# Shaping a nanobody against an Stf0 family sulfotransferase

An arginine at the end of a helix is the landmark of this site, offering a positive charge, hydrogen-bond donors and a long stem to pack against. It belongs to the target, an Stf0 family sulfotransferase from Pseudophaeobacter sp., and the binder is a 125-residue nanobody. Nothing here has been made or tested in a lab: structures and binding effects alike are predictions.

Target sequence: MDQDAMTATPIKELTIVLASQRSGSTVLCQDVTAVGGLGVPNEYFLKIIGKNKPQDPSEQHVLEAIAQGQDPARPEAAAIKMMISQAPTVASYIDGGDPRPPTQATQRVIDWARARFERVAIIVECH

Starting nanobody: DVQLVESGGGLVNPGGSLRLSCAASGRTSSFNAMGWFRQAPGKEREFVVAIDFLGRTKDAVSLEGRFTISRDNAKNTVYLQINSLRPEDTAVYYCASASGVYLFPPTSESDYDYWGQGTLVTVSS

Numbering runs sequentially along each chain, not by an antibody scheme. The arginine is target R116, and the nanobody meets the surface around it with its three binding loops, CDR1, CDR2 and CDR3. Each variant makes one replacement in the working design, the best so far, and is compared with it.

## L54M

What happens when methionine replaces leucine in CDR2?

Prediction: L54M ranks about level, so leucine stays. Both side chains rest against target E59, Q60 and L63, and their similar size and hydrophobic character probably make them interchangeable here.

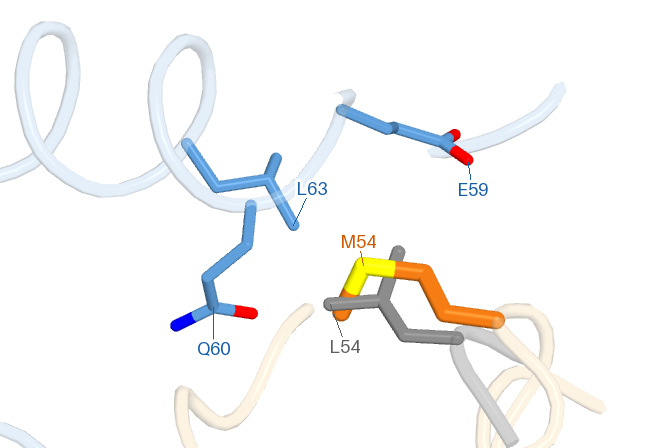
L54M beside target E59, Q60 and L63, with the old side chain gray, the new one orange and target residues blue. The close-ups each come from a single predicted structure, whose polar contacts are dashed; the description keeps to bonds found in a majority of the models.

## S99V

How does valine compare with this CDR3 serine?

Prediction: S99V ranks far lower. The serine lies against target E118 and hydrogen-bonds to it, while the variant cannot be placed reliably. Valine has no hydroxyl to offer the carboxylate, a likely cause.

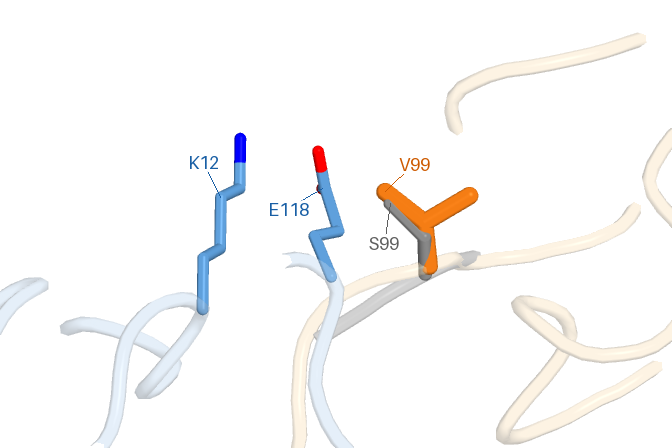
S99V with target K12 and E118.

## V101A

What does trimming a CDR3 valine to alanine do?

Prediction: With V101A, predicted affinity falls sharply. The valine nestles against target L63, R116 and F117, and its backbone hydrogen-bonds to that of I11. Alanine yields no trustworthy binding arrangement, suggesting that the two missing methyl groups fill an important hydrophobic space.

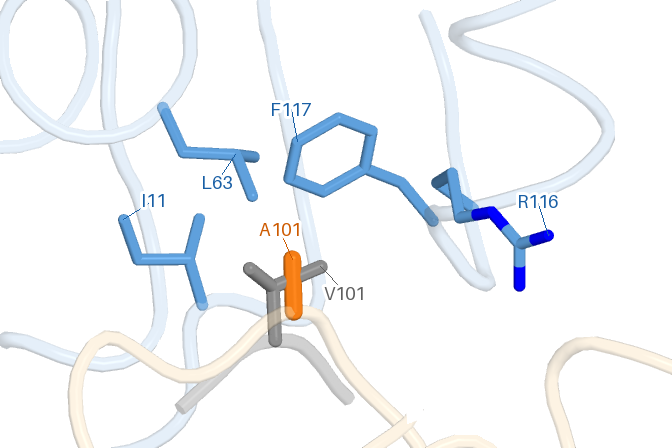
V101A among target I11, L63, R116 and F117.

## N32E

How does glutamate fare in place of a CDR1 asparagine?

Prediction: N32E ranks much lower. The asparagine hydrogen-bonds to both the backbone and the side chain of target R116, whereas the variant's placement is uncertain. An acid might seem a natural partner for arginine, but glutamate is longer and lacks the amide's donor group, so it probably cannot reproduce that fit.

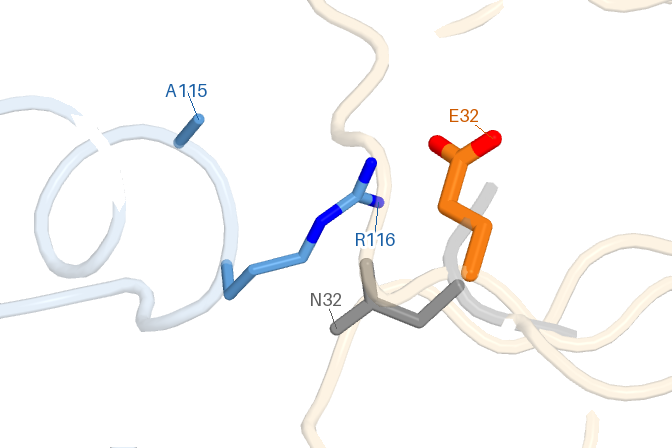
N32E laid onto the earlier design's pose, near target A115 and R116.

## F104K

What follows when a CDR3 phenylalanine becomes lysine?

Prediction: F104K raises predicted affinity and joins the working design. The phenylalanine leans on target T7; the lysine keeps no consistent contact, while binder R56 gains one with target Q60. Lysine may suit a solvent-facing position better, though the contacts do not clearly explain the gain.

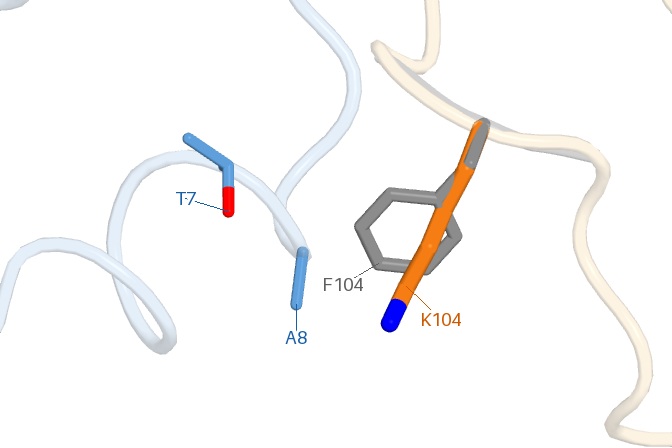
F104K near target T7 and A8.

## T28Y

What does tyrosine do in place of a CDR1 threonine?

Prediction: T28Y ranks far lower. The threonine only grazes target A115 and R116, yet with tyrosine the complex has no dependable structure. The large ring may crowd the loop where it approaches the helix.

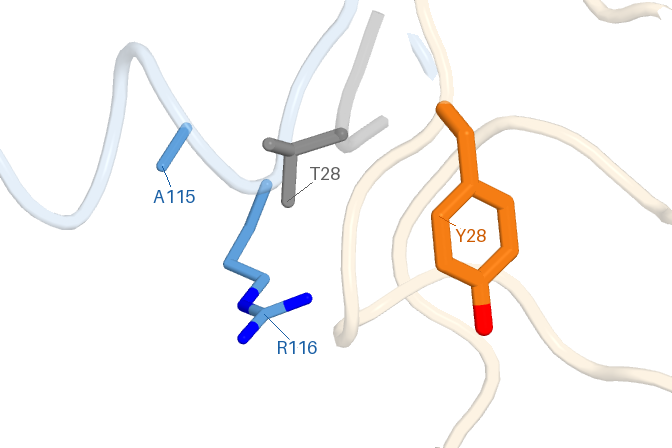
T28Y laid onto the earlier design's pose, near target A115 and R116.

## Y102Q

How does glutamine compare with this CDR3 tyrosine?

Prediction: Predicted affinity falls with Y102Q. Both residues lie against target P10, but binder R56 loses target Q60 and binder L103 loses target A67. Glutamine may cover the proline ring less well than the larger tyrosine.

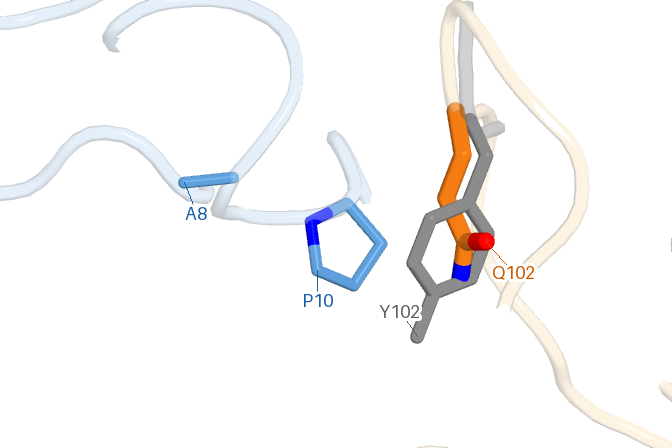
Y102Q near target A8 and P10.

## F53E

What happens when a CDR2 phenylalanine becomes glutamate?

Prediction: F53E sends predicted affinity steeply down. The ring sits against target E59, L63 and R116, while glutamate merely brushes the last two. Binder N32 also loses a hydrogen bond to R116, and binder R56 and L103 lose target Q60 and A67, respectively. The patch seems to need a nonpolar surface, and E59 may repel another acid.

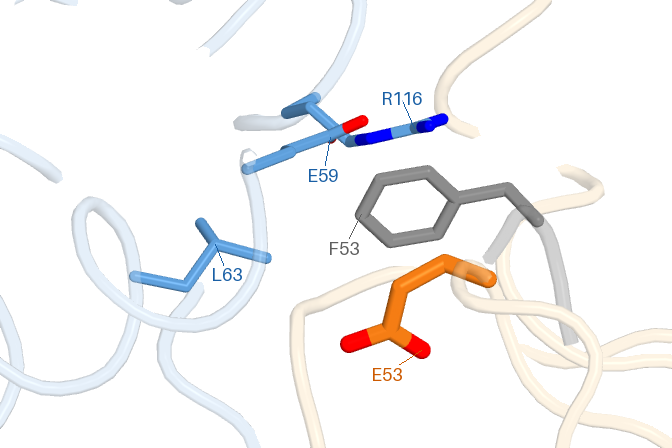
F53E with target E59, L63 and R116.

## Y102R

How does arginine fare at position 102?

Prediction: Y102R ranks higher and is carried forward alongside F104K. Like tyrosine, arginine rests on target P10. Binder R56 lets go of target Q60, and binder L103 of target L63 and A67, so the contacts do not account for the improvement. Similar losses accompany glutamine's decline; perhaps arginine's longer reach and flat, charged tip make the difference.

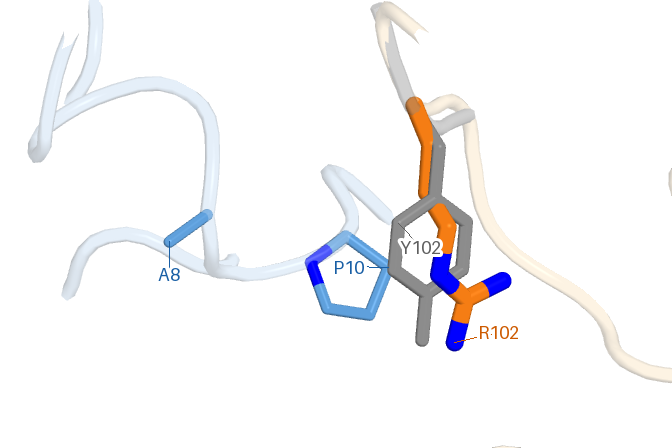
Y102R near target A8 and P10.

## G100S

What comes of giving a CDR3 glycine a serine side chain?

Prediction: G100S ranks far lower. The glycine skims target P10, I11 and K12, and the variant has no reliable binding position. Either space is very tight, or the loop needs a backbone shape that glycine adopts most easily.

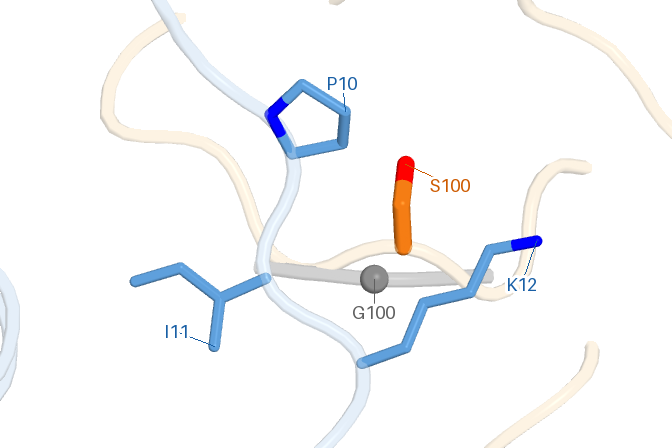
G100S beside target P10, I11 and K12.

## G100L

How does leucine do at the same position?

Prediction: Predicted affinity falls heavily with G100L. Glycine's light touch on target P10 through K12 gives way to an uncertain complex. Hydrophobic bulk serves no better than a small polar group, consistent with a limit on space or backbone shape.

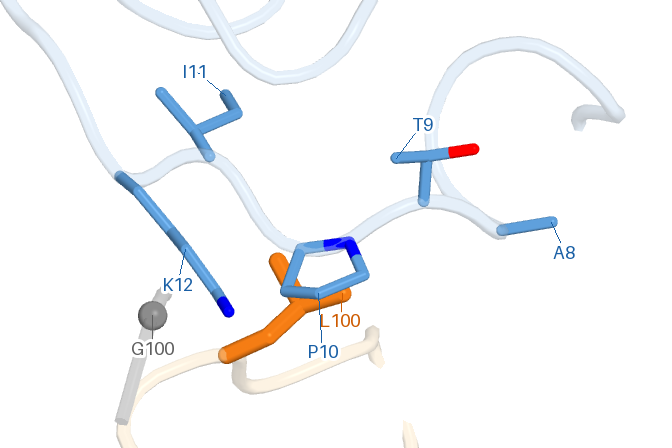
G100L laid onto the earlier design's pose, beside target A8 through K12.

## L54W

What does tryptophan do in place of the CDR2 leucine?

Prediction: L54W ranks much lower. Tryptophan keeps target E59 and L63, trades Q60 for R116 and adds a hydrogen bond to E59. However, neighboring binder F53 loses E59 and L63. Unlike methionine, the broad ring appears to displace its neighbor, which would outweigh the new bond.

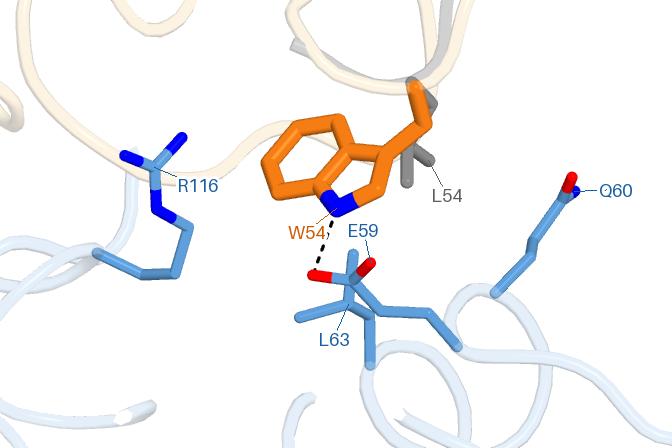
L54W among target E59, Q60, L63 and R116.

## R27P

What happens when a CDR1 arginine becomes proline?

Prediction: R27P leaves predicted affinity essentially unchanged, and arginine is kept. Its hydrogen bond to the backbone of target E118 disappears, proline finds no lasting partner, and binder K104 picks up target T7. That bond seems dispensable.

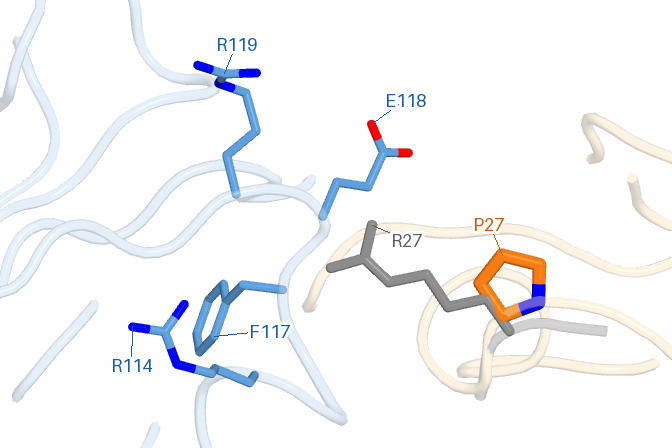
R27P near target R114, F117, E118 and R119.

## N32Q

How does glutamine compare with asparagine at position 32?

Prediction: N32Q brings a large fall in predicted affinity. Glutamine still touches target R116, but exchanges asparagine's hydrogen bonds to it for one to the backbone of target A115. Binder S29 loses its packing on R116, and binder L54 loses target L63. Since glutamate and glutamine are both one carbon longer than asparagine, length looks decisive.

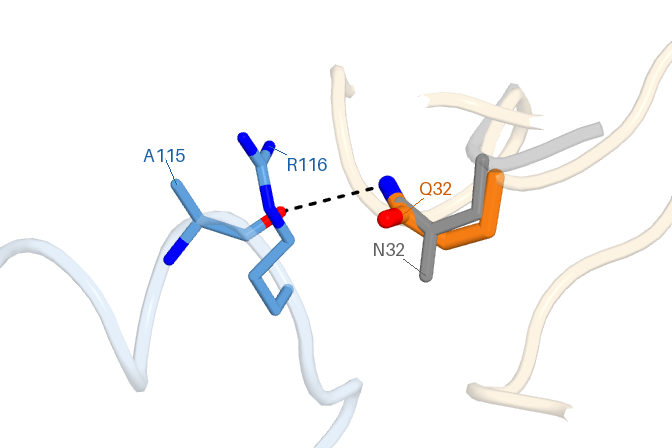
N32Q beside target A115 and R116.

## R56Y

What does tyrosine do in place of a CDR2 arginine?

Prediction: R56Y ranks about the same and is not adopted. Where arginine hardly reaches target Q60, tyrosine rests on it and forms a hydrogen bond, and binder L103 gains target E64. Meanwhile, binder N32 loses a hydrogen bond to target R116 and binder L54 loses Q60. Gains and losses plausibly cancel.

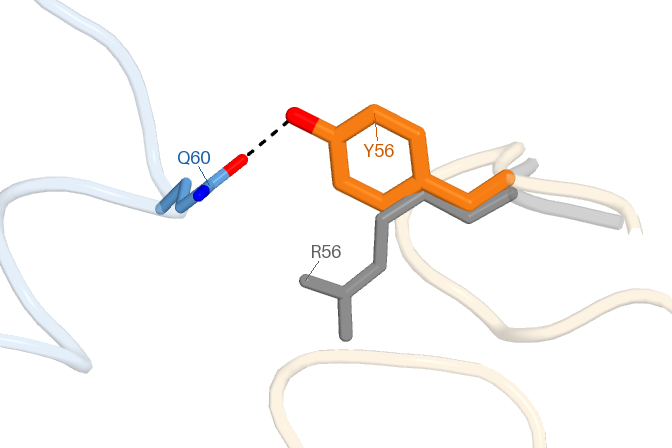
R56Y beside target Q60.

## G100V

How does valine fare at position 100?

Prediction: G100V ranks far lower. Glycine slips past target P10, I11 and K12, but with valine no convincing complex emerges. As with serine and leucine, the trouble is probably having a side chain here at all.

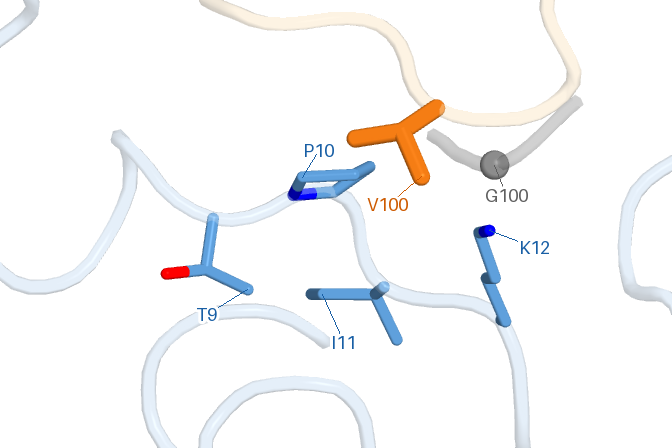
G100V laid onto the earlier design's pose, beside target T9 through K12.

## R102P

What follows when position 102 becomes proline?

Prediction: Predicted affinity falls sharply with R102P. Proline keeps only faint contact with target P10, where arginine sits firmly. Binder L103 gains target L63, E64 and A67, but binder L54 loses L63, and binder S29 loses both its backbone hydrogen bond to target A115 and its packing on R116. The short, rigid residue may reshape CDR3 and shift the whole nanobody.

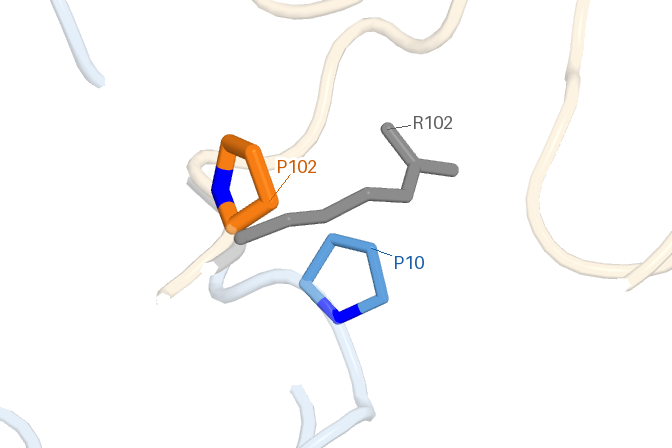
R102P beside target P10.

## The final design

The best design carries F104K and Y102R. It ranks far higher than the starting nanobody, and its interface is predicted with confidence.

Final nanobody: DVQLVESGGGLVNPGGSLRLSCAASGRTSSFNAMGWFRQAPGKEREFVVAIDFLGRTKDAVSLEGRFTISRDNAKNTVYLQINSLRPEDTAVYYCASASGVRLKPPTSESDYDYWGQGTLVTVSS

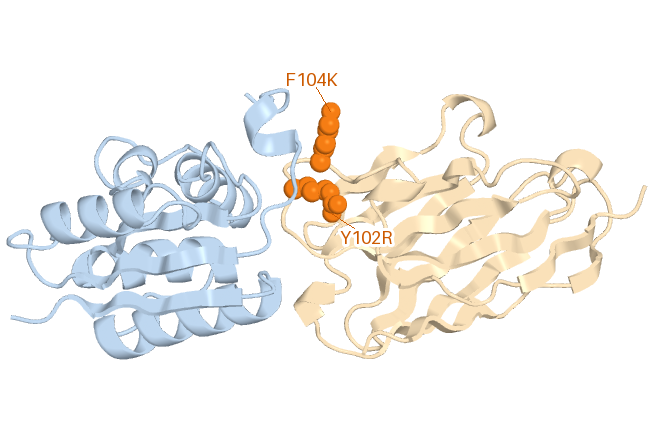
The whole final complex, with the target pale blue, the binder pale orange and side chains that differ from the start as orange spheres.

## What this target wants

The predictions favor a close fit around target R116 and the nearby hydrophobic L63 and F117. On the binder, that means an aromatic ring at 53, valine's bulk at 101 and a medium-sized hydrophobe, leucine or methionine, at 54. Short polar residues supply the hydrogen bonds: N32 to target R116 and S99 to target E118. Backbone bonds from binder S29 to target A115 and from binder V101 to target I11 complete the fit.

Glycine is favored at binder position 100, despite its slight contact. Further along CDR3, the predictions prefer arginine at 102, against target P10, and lysine over phenylalanine at 104. Positions 27 and 56 each tolerate the one replacement tried, without benefit.

The predictions argue against large rings at 28 or 54, longer side chains at 32, an acid at 53, valine at 99, alanine at 101, any side chain at 100, and glutamine or proline at 102. They also give little reward to a new hydrogen bond that comes at the expense of existing contacts around target R116 and L63.